Scientist: The target is a bacterial HicB-like antitoxin domain-containing protein: MHAVNTLEFDPMRQVVISRGESGYWIAECPSLPGCVSQGLTREEAIRNIKAAIALFIETLKDDGLAVPDDTFETTVIAV

The starting binder is an antibody Fv: VH: QVQLQESGGGLVNLGGSMTLSCVASGFKSPNGLTSWVRQTPEKTLELVAAIRGKRSHTYYPDTLKGRVTISRDNAKKTLYLQMSSLNFEDTALYYCARLQILLGALDYWGQGTTVTVSS VL: DIELTQSPPSLPVSLGDQVSISCRSSQSLLSFSGINFLHWYLQKPGQSPKLVIYKASNRASGVPDRFSGSGSGTDFTLKISRVAAEDLGLYFCSQSFNNRETFGSGTKLEIK

Structure prediction before any mutation:
Amino acid sequence: MHAVNTLEFDPMRQVVISRGESGYWIAECPSLPGCVSQGLTREEAIRNIKAAIALFIETLKDDGLAVPDDTFETTVIAV
Amino acid sequence: QVQLQESGGGLVNLGGSMTLSCVASGFKSPNGLTSWVRQTPEKTLELVAAIRGKRSHTYYPDTLKGRVTISRDNAKKTLYLQMSSLNFEDTALYYCARLQILLGALDYWGQGTTVTVSS
Amino acid sequence: DIELTQSPPSLPVSLGDQVSISCRSSQSLLSFSGINFLHWYLQKPGQSPKLVIYKASNRASGVPDRFSGSGSGTDFTLKISRVAAEDLGLYFCSQSFNNRETFGSGTKLEIK
Repeated sequence: MHAVNTLEFDPMRQVVISRGESGYWIAECPSLPGCVSQGLTREEAIRNIKAAIALFIETLKDDGLAVPDDTFETTVIAV
Repeated sequence: QVQLQESGGGLVNLGGSMTLSCVASGFKSPNGLTSWVRQTPEKTLELVAAIRGKRSHTYYPDTLKGRVTISRDNAKKTLYLQMSSLNFEDTALYYCARLQILLGALDYWGQGTTVTVSS
Repeated sequence: DIELTQSPPSLPVSLGDQVSISCRSSQSLLSFSGINFLHWYLQKPGQSPKLVIYKASNRASGVPDRFSGSGSGTDFTLKISRVAAEDLGLYFCSQSFNNRETFGSGTKLEIK
């Protein structure tokens, strides 16, 4: 097994997960423009966006294109 | 120069089987996001199958699942579509098309190969 | 599946006309990052489809600026400001949400 901190350390990617109006779940990776998925359940949407991110990054690399860094930051504040 | 060229179409009997081929040239990677899209005699376009990534993840519409198989041979730079239990609704012009990930769209299309299902 | 309703099915024109083609989606194609997963293709007689507009409003390489796309969410429009002979053919909208493409039924742009 490769060391956890290097190859299995594909960059962590922030994902936005929300509920669509038709009762399905939408997931989007904002650091990879165009990387979205959906699922009938929250868990399905999470599985699908993980697969979509991996595929998106693989395709960028295979096409010789830059893979954007995830420079987003999420903060919860009291208002 | 980037090119997709389909072949393997022709006349096939109802209930029969056939395999279509798509030869890709000029692309940087054999693992591109590639689809088979067919155009019916009524000119309707429909996705038939897609294959994606190094792990060859496949997608099939529910109406075709179990009757079609997409695969590829990277050494030959060739994509295949196997179809079985053919019916009259499978009569169409079959295109091989490649998605450009940054566009999110099918930017390269071959010339198509015609499948005609007869009794 | 996401259904695309395209209108009109046929659009007779004179060269030089300004025309519009409509595409409506059964669900929103707008992502949270502001991307619309709606594309337009032209299929000229005897040819395979060719990408004209991607992500609702971006012209594909080599497409003249007389082509423009607009709209967001569920309603989209392709406009051609001065139809040329090479613009005649069959236009399709397409969506690529989840990489599971579906296509509109087509609009035939032809001479009156």

Where do they meet?

Colleague: The heavy chain faces a helical stretch around target Leu55 to Asp63. The light chain covers strand residues Ile26, Glu28 and Val36 to Gln38, plus the loop at Pro33 and Gly34. Binder residues carry H: or L:, target residues have no prefix, and numbering is sequential along each chain. All structures and binding effects here are computed, not measured.

Scientist: What would you expect from H:Gly53His with H:Ile101Lys?

Colleague: Expect far weaker binding, so the start remains the incumbent. H:Gly53 grazes Leu55 and Glu58, while H:Ile101 rests against Phe56 and Thr59. The mutant has no reliably modelled placement, so crowding by histidine or burial of lysine's charge are only guesses.

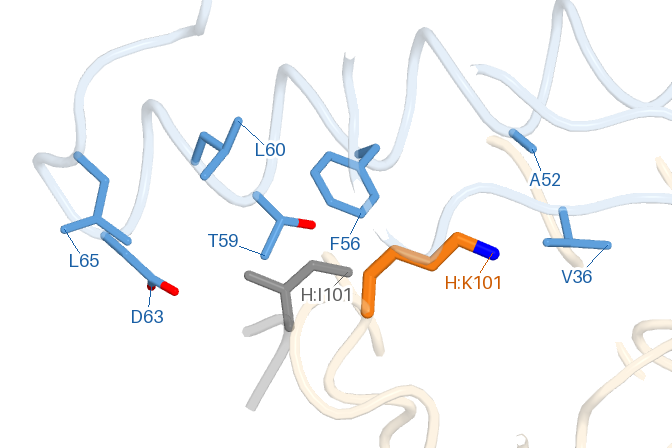
H:Ile101Lys near Phe56, Thr59 and Leu60, with the old side chain gray, the new one orange and target residues blue. Only one of the repeated predictions is pictured each time, with dashes for its possible hydrogen bonds; the text follows the consensus of the predictions, so the two can differ.

Scientist: Would H:Lys28Arg with L:Phe97Trp strengthen the grip?

Colleague: Yes, in the prediction, and this becomes the incumbent. Where lysine only brushes Asp62 and Asp63, arginine lies against both and Gly64, hydrogen-bonding to Asp62's backbone. Tryptophan keeps the contacts with Ile26 and Val36 and hydrogen-bonds to Gln38, which phenylalanine cannot do. Either mutation could explain the gain, although H:Leu33 leaves Leu55.

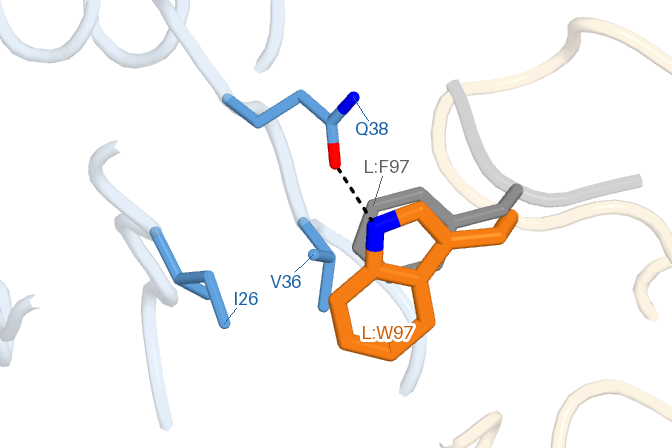
L:Phe97Trp beside Ile26, Val36 and Gln38.

Scientist: Does H:Arg52Tyr with L:Ser31Thr favour binding or disfavour it?

Colleague: The pair is predicted to disfavour it and is dropped. Tyrosine touches Leu55 as arginine does, but threonine trades serine's hydrogen bond to Glu28 for contact with Val36. L:Trp97 also loses its bond to Gln38, so the combined polar losses may matter.

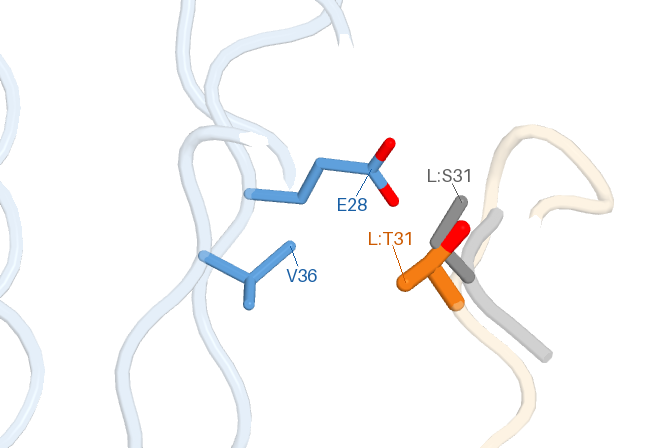
L:Ser31Thr beside Glu28 and Val36.

Scientist: Tell me whether H:Gln100Thr, L:Ser31Tyr and L:Phe32Met leave binding better or worse than the incumbent's.

Colleague: Worse, as modelled, so none stays. Tyrosine meets Gly34 and Val36 but gives up serine's Glu28 bond. Methionine retains Val16 and its own backbone's bond to Glu28, and reaches Pro30, yet loses the ring's packing against Ser18, Ile26 and Glu28. Neither residue at H:100 makes lasting contact.

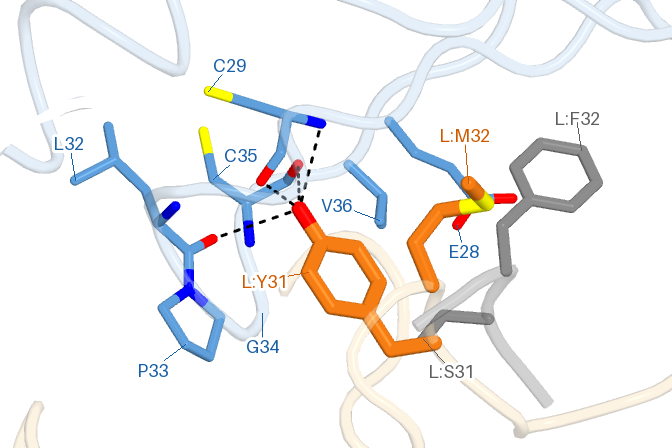
L:Phe32Met and L:Ser31Tyr near Glu28, Gly34 and Val36.

Scientist: What should I expect from H:Leu33Asn, L:Phe37Leu and L:Glu101Ile?

Colleague: Expect stronger binding; all three carry forward. Asparagine hydrogen-bonds to Thr59, where leucine has no steady partner. The smaller L:Leu37 keeps Val36 but releases Gly34, and L:101 stays out of contact. Elsewhere, H:Arg28 bonds to Asp63's backbone, H:Ile101 reaches Leu60 and H:Leu102 reaches Phe56, suggesting a closer fit along the helix.

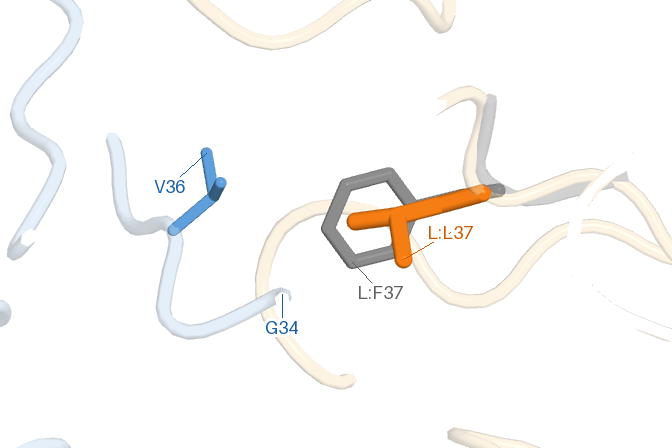
L:Phe37Leu beside Gly34 and Val36.

Scientist: Would H:Asp107Arg with L:Ser31Thr tighten the grip?

Colleague: Yes, predicted binding improves, making this the incumbent. Threonine again swaps the Glu28 bond for Val36. H:Arg28 gains packing with Asp62, L:Ser33 with Pro30 and L:Leu37 with Gly34, while the recent Thr59 and Asp63 bonds and H:Ile101's Leu60 contact disappear. These trades don't clearly explain the gain. H:107 has no stable contact either way, though a positive charge might suit the acidic helix from a distance.

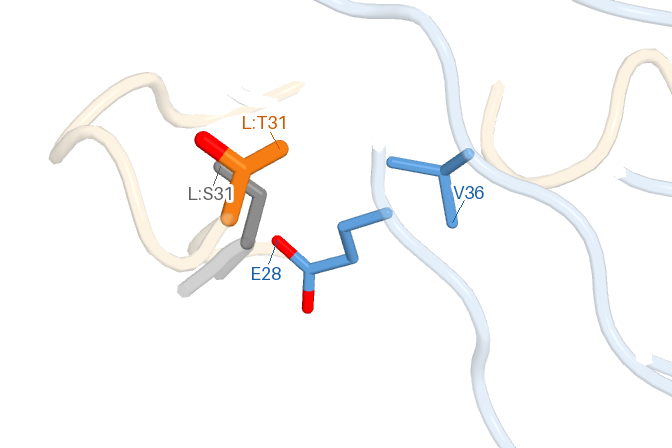
L:Ser31Thr with target Glu28 and Val36.

Scientist: Do H:Leu102Tyr, L:Ile35Tyr and L:Asn98Ile favour binding?

Colleague: They strongly disfavour it in the prediction; the incumbent stands. H:Tyr102 keeps Leu65 and adds Pro33, Leu60 and a bond to Ala66's backbone, while L:35 stays on Pro33. But isoleucine, lacking asparagine's amide, loses the bond to Gln38's backbone, along with Ser37. The light chain's Pro30 and Gly34 contacts also go, perhaps displaced by the bulky rings.

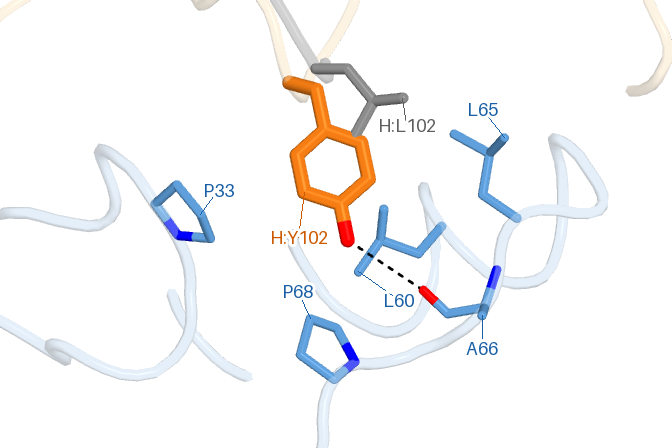
H:Leu102Tyr among Pro33, Leu60, Leu65 and Ala66.

Scientist: Is binding better or worse with H:Ser56Asn, H:Gly104Met and L:Asn98Ser?

Colleague: Neither; computed binding looks about equal, so they aren't kept. Methionine reaches Gly34, which glycine doesn't hold, while serine only skims Val36 to Gln38 and loses asparagine's hydrogen bond. Gain and loss may cancel. H:56 makes no sustained contact before or after.

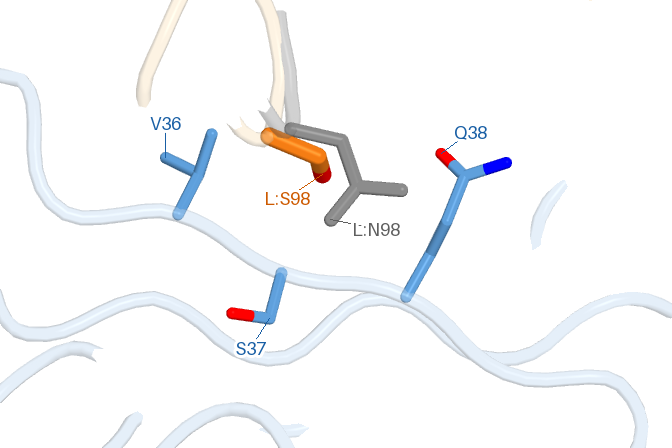
L:Asn98Ser beside Val36, Ser37 and Gln38.

Scientist: What would you expect from H:Arg52Tyr with H:Gly104Met?

Colleague: Expect roughly unchanged binding, and the same incumbent. Tyrosine preserves the Leu55 contact and methionine again adds Gly34. H:Arg98 gains a salt bridge to Asp63, while H:His57 leaves Leu55. Tyrosine at H:52 therefore seems tolerable in this setting.

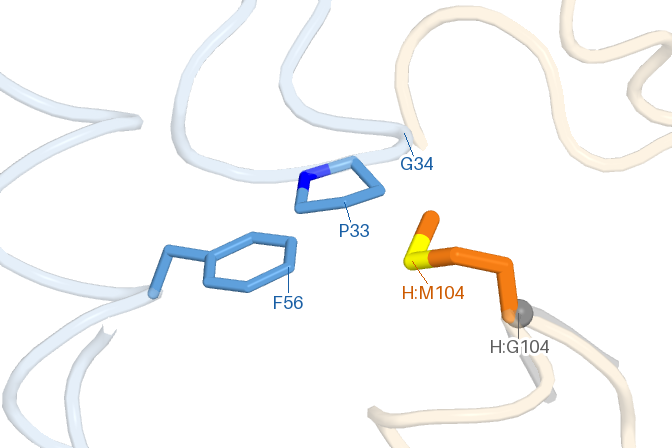
H:Gly104Met near Pro33, Gly34 and Phe56.

Scientist: Would just H:Gly104Met and L:Asn98Ser strengthen the grip?

Colleague: No, modelled binding stays roughly where it is, and neither is adopted. Methionine now adds Gly34 and Phe56. Serine bonds to Val36's backbone, replacing asparagine's hold on Ser37 and Gln38, so a small polar residue can apparently still engage this strand.

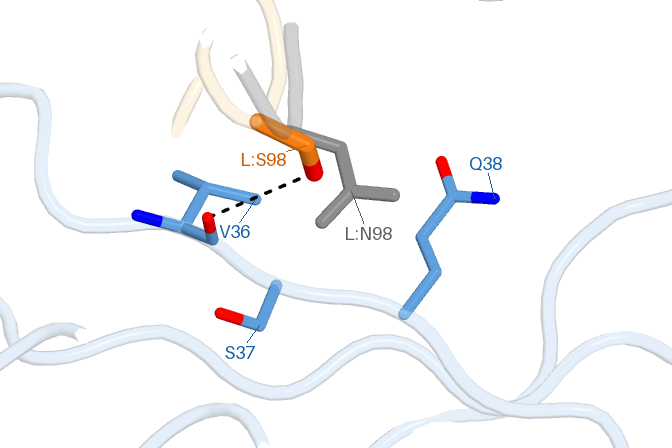
L:Asn98Ser with target Val36, Ser37 and Gln38.

Scientist: Does H:Arg52Ser with L:Phe32Leu favour binding or disfavour it?

Colleague: Neither, the prediction suggests, so the incumbent holds. Leucine preserves phenylalanine's Val16 contact and the backbone bond to Glu28. Serine exchanges Leu55 for a hydrogen bond to Glu58, which H:Gly53's backbone also engages. H:Ser29 gains contacts at Asp62 and Asp63 as H:Arg28 loses them, plausibly an even exchange.

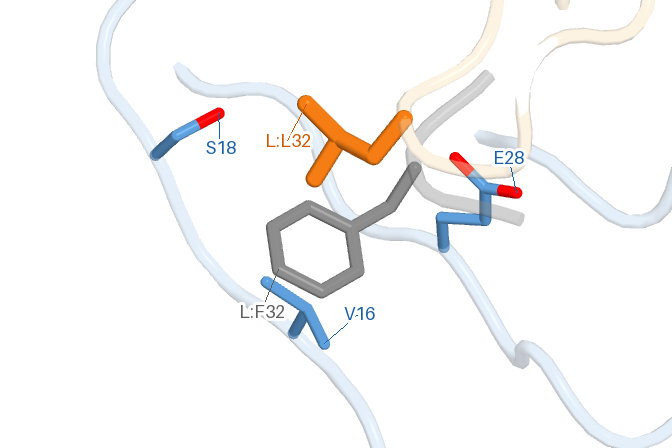
L:Phe32Leu beside Val16, Ser18 and Glu28.

Scientist: Tell me whether H:Arg52Leu with L:Asn98Gly binds better or worse.

Colleague: Worse, by prediction; both are discarded. Leucine still meets Leu55, but glycine merely grazes Val36, forfeiting Ser37 and Gln38 and possibly loosening its loop. H:Arg28 also loses its packing against Asp62, and H:His57 leaves Leu55.

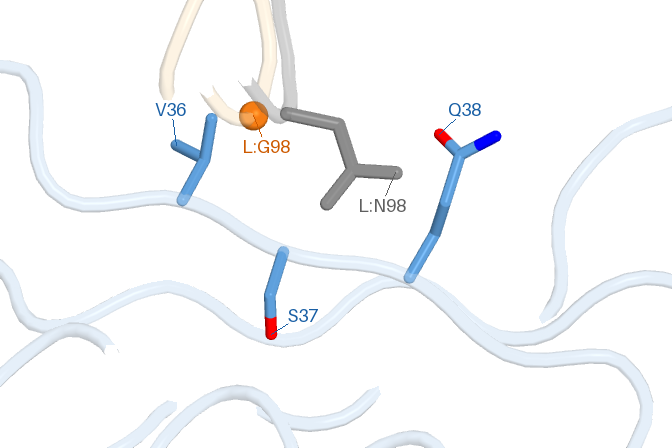
L:Asn98Gly near Val36, Ser37 and Gln38.

Scientist: What do you expect from L:Phe32Leu, L:Ile35Tyr and L:Leu37Gly?

Colleague: Expect much weaker binding, so none carries forward. L:Leu32 keeps Val16 and Glu28, and tyrosine extends from Pro33 to Gly34, but glycine abandons L:Leu37's Gly34 contact. L:Trp97 loses its Gln38 bond and L:Asn98 leaves Ser37, hinting that the redistributed bulk unsettles neighbouring contacts.

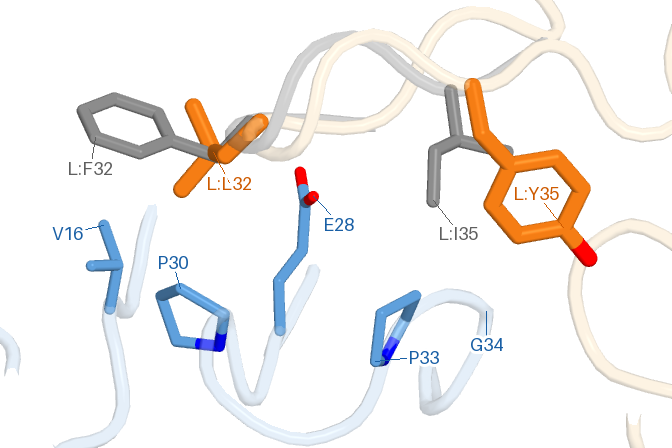
L:Phe32Leu and L:Ile35Tyr near Val16, Glu28, Pro33 and Gly34.

Scientist: Would H:Leu102Phe with L:Leu37Ala strengthen the grip?

Colleague: No, the predicted grip weakens greatly, and the incumbent remains. Phenylalanine scarcely reaches Leu65, where leucine sits against it. Alanine loses Gly34, and L:Ser33 slips off Pro30. A poorly fitting ring, a gap at L:37 or both could be responsible.

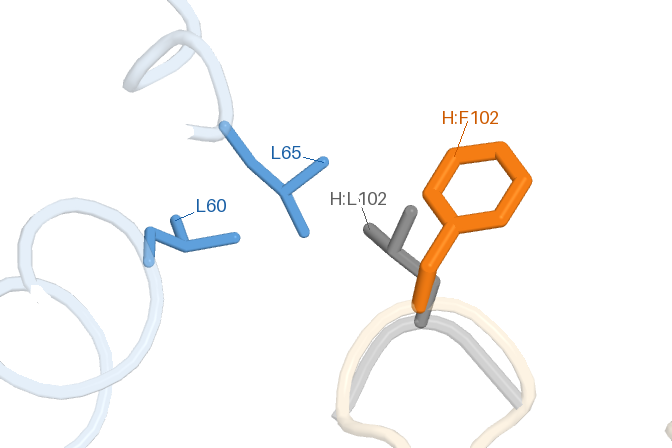
H:Leu102Phe beside Leu60 and Leu65.

Scientist: Does H:Asn31His with H:Ile101Ala favour binding or disfavour it?

Colleague: It is computed to disfavour it heavily and isn't kept. H:31 stays peripheral, brushing only Asp62 rather than Glu58 too. Alanine retains Thr59 but loses Phe56, probably sacrificing hydrophobic burial. H:Arg28's bond to Asp62 and L:Ser33's Pro30 contact also vanish.

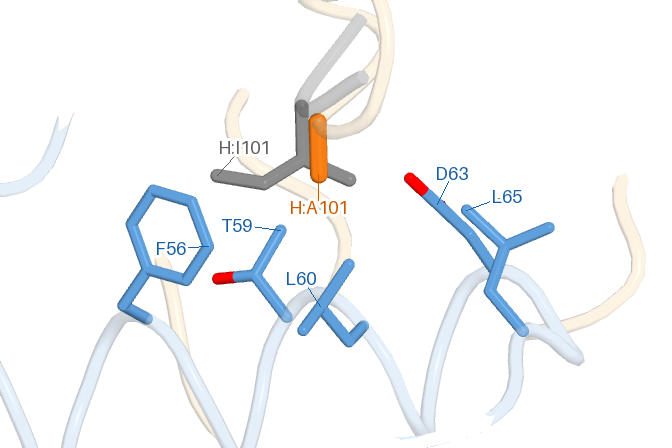
H:Ile101Ala near Phe56, Thr59 and Leu60.

Scientist: Which design is best overall?

Colleague: The one carrying H:Lys28Arg, H:Leu33Asn, H:Asp107Arg, L:Ser31Thr, L:Phe37Leu, L:Phe97Trp and L:Glu101Ile. Its interface is confidently modelled, and it is predicted to bind far better than the start: VH: QVQLQESGGGLVNLGGSMTLSCVASGFRSPNGNTSWVRQTPEKTLELVAAIRGKRSHTYYPDTLKGRVTISRDNAKKTLYLQMSSLNFEDTALYYCARLQILLGALRYWGQGTTVTVSS VL: DIELTQSPPSLPVSLGDQVSISCRSSQSLLTFSGINLLHWYLQKPGQSPKLVIYKASNRASGVPDRFSGSGSGTDFTLKISRVAAEDLGLYFCSQSWNNRITFGSGTKLEIK

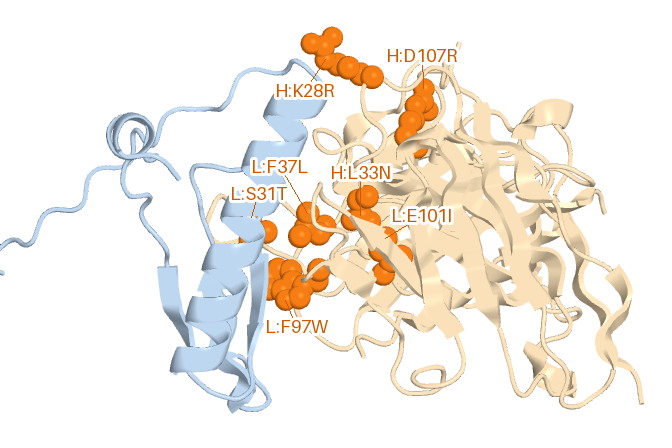
The final complex, with the target pale blue, the binder pale orange and side chains that differ from the start as orange spheres.

Scientist: So what does this target want from a binder?

Colleague: The mutations come in groups, so individual preferences are inferences. Along the helix, the predictions favour arginine at H:28 reaching Asp62's backbone, and branched hydrophobic residues at H:101 and H:102 against Phe56, Thr59 and Leu65. Across the strands, they favour tryptophan at L:97, covering Ile26 and Val36 while bonding to Gln38, a polar side chain at L:98, and leucine at L:37 beside Gly34. H:52 appears more permissive, and L:32, which holds Glu28 through its backbone, seems to accept phenylalanine or leucine.

The predictions argue against combinations that charge or shrink H:101, put aromatic rings at H:102 or L:35, cut L:37 down to alanine or glycine, or strip L:98 of its polar group.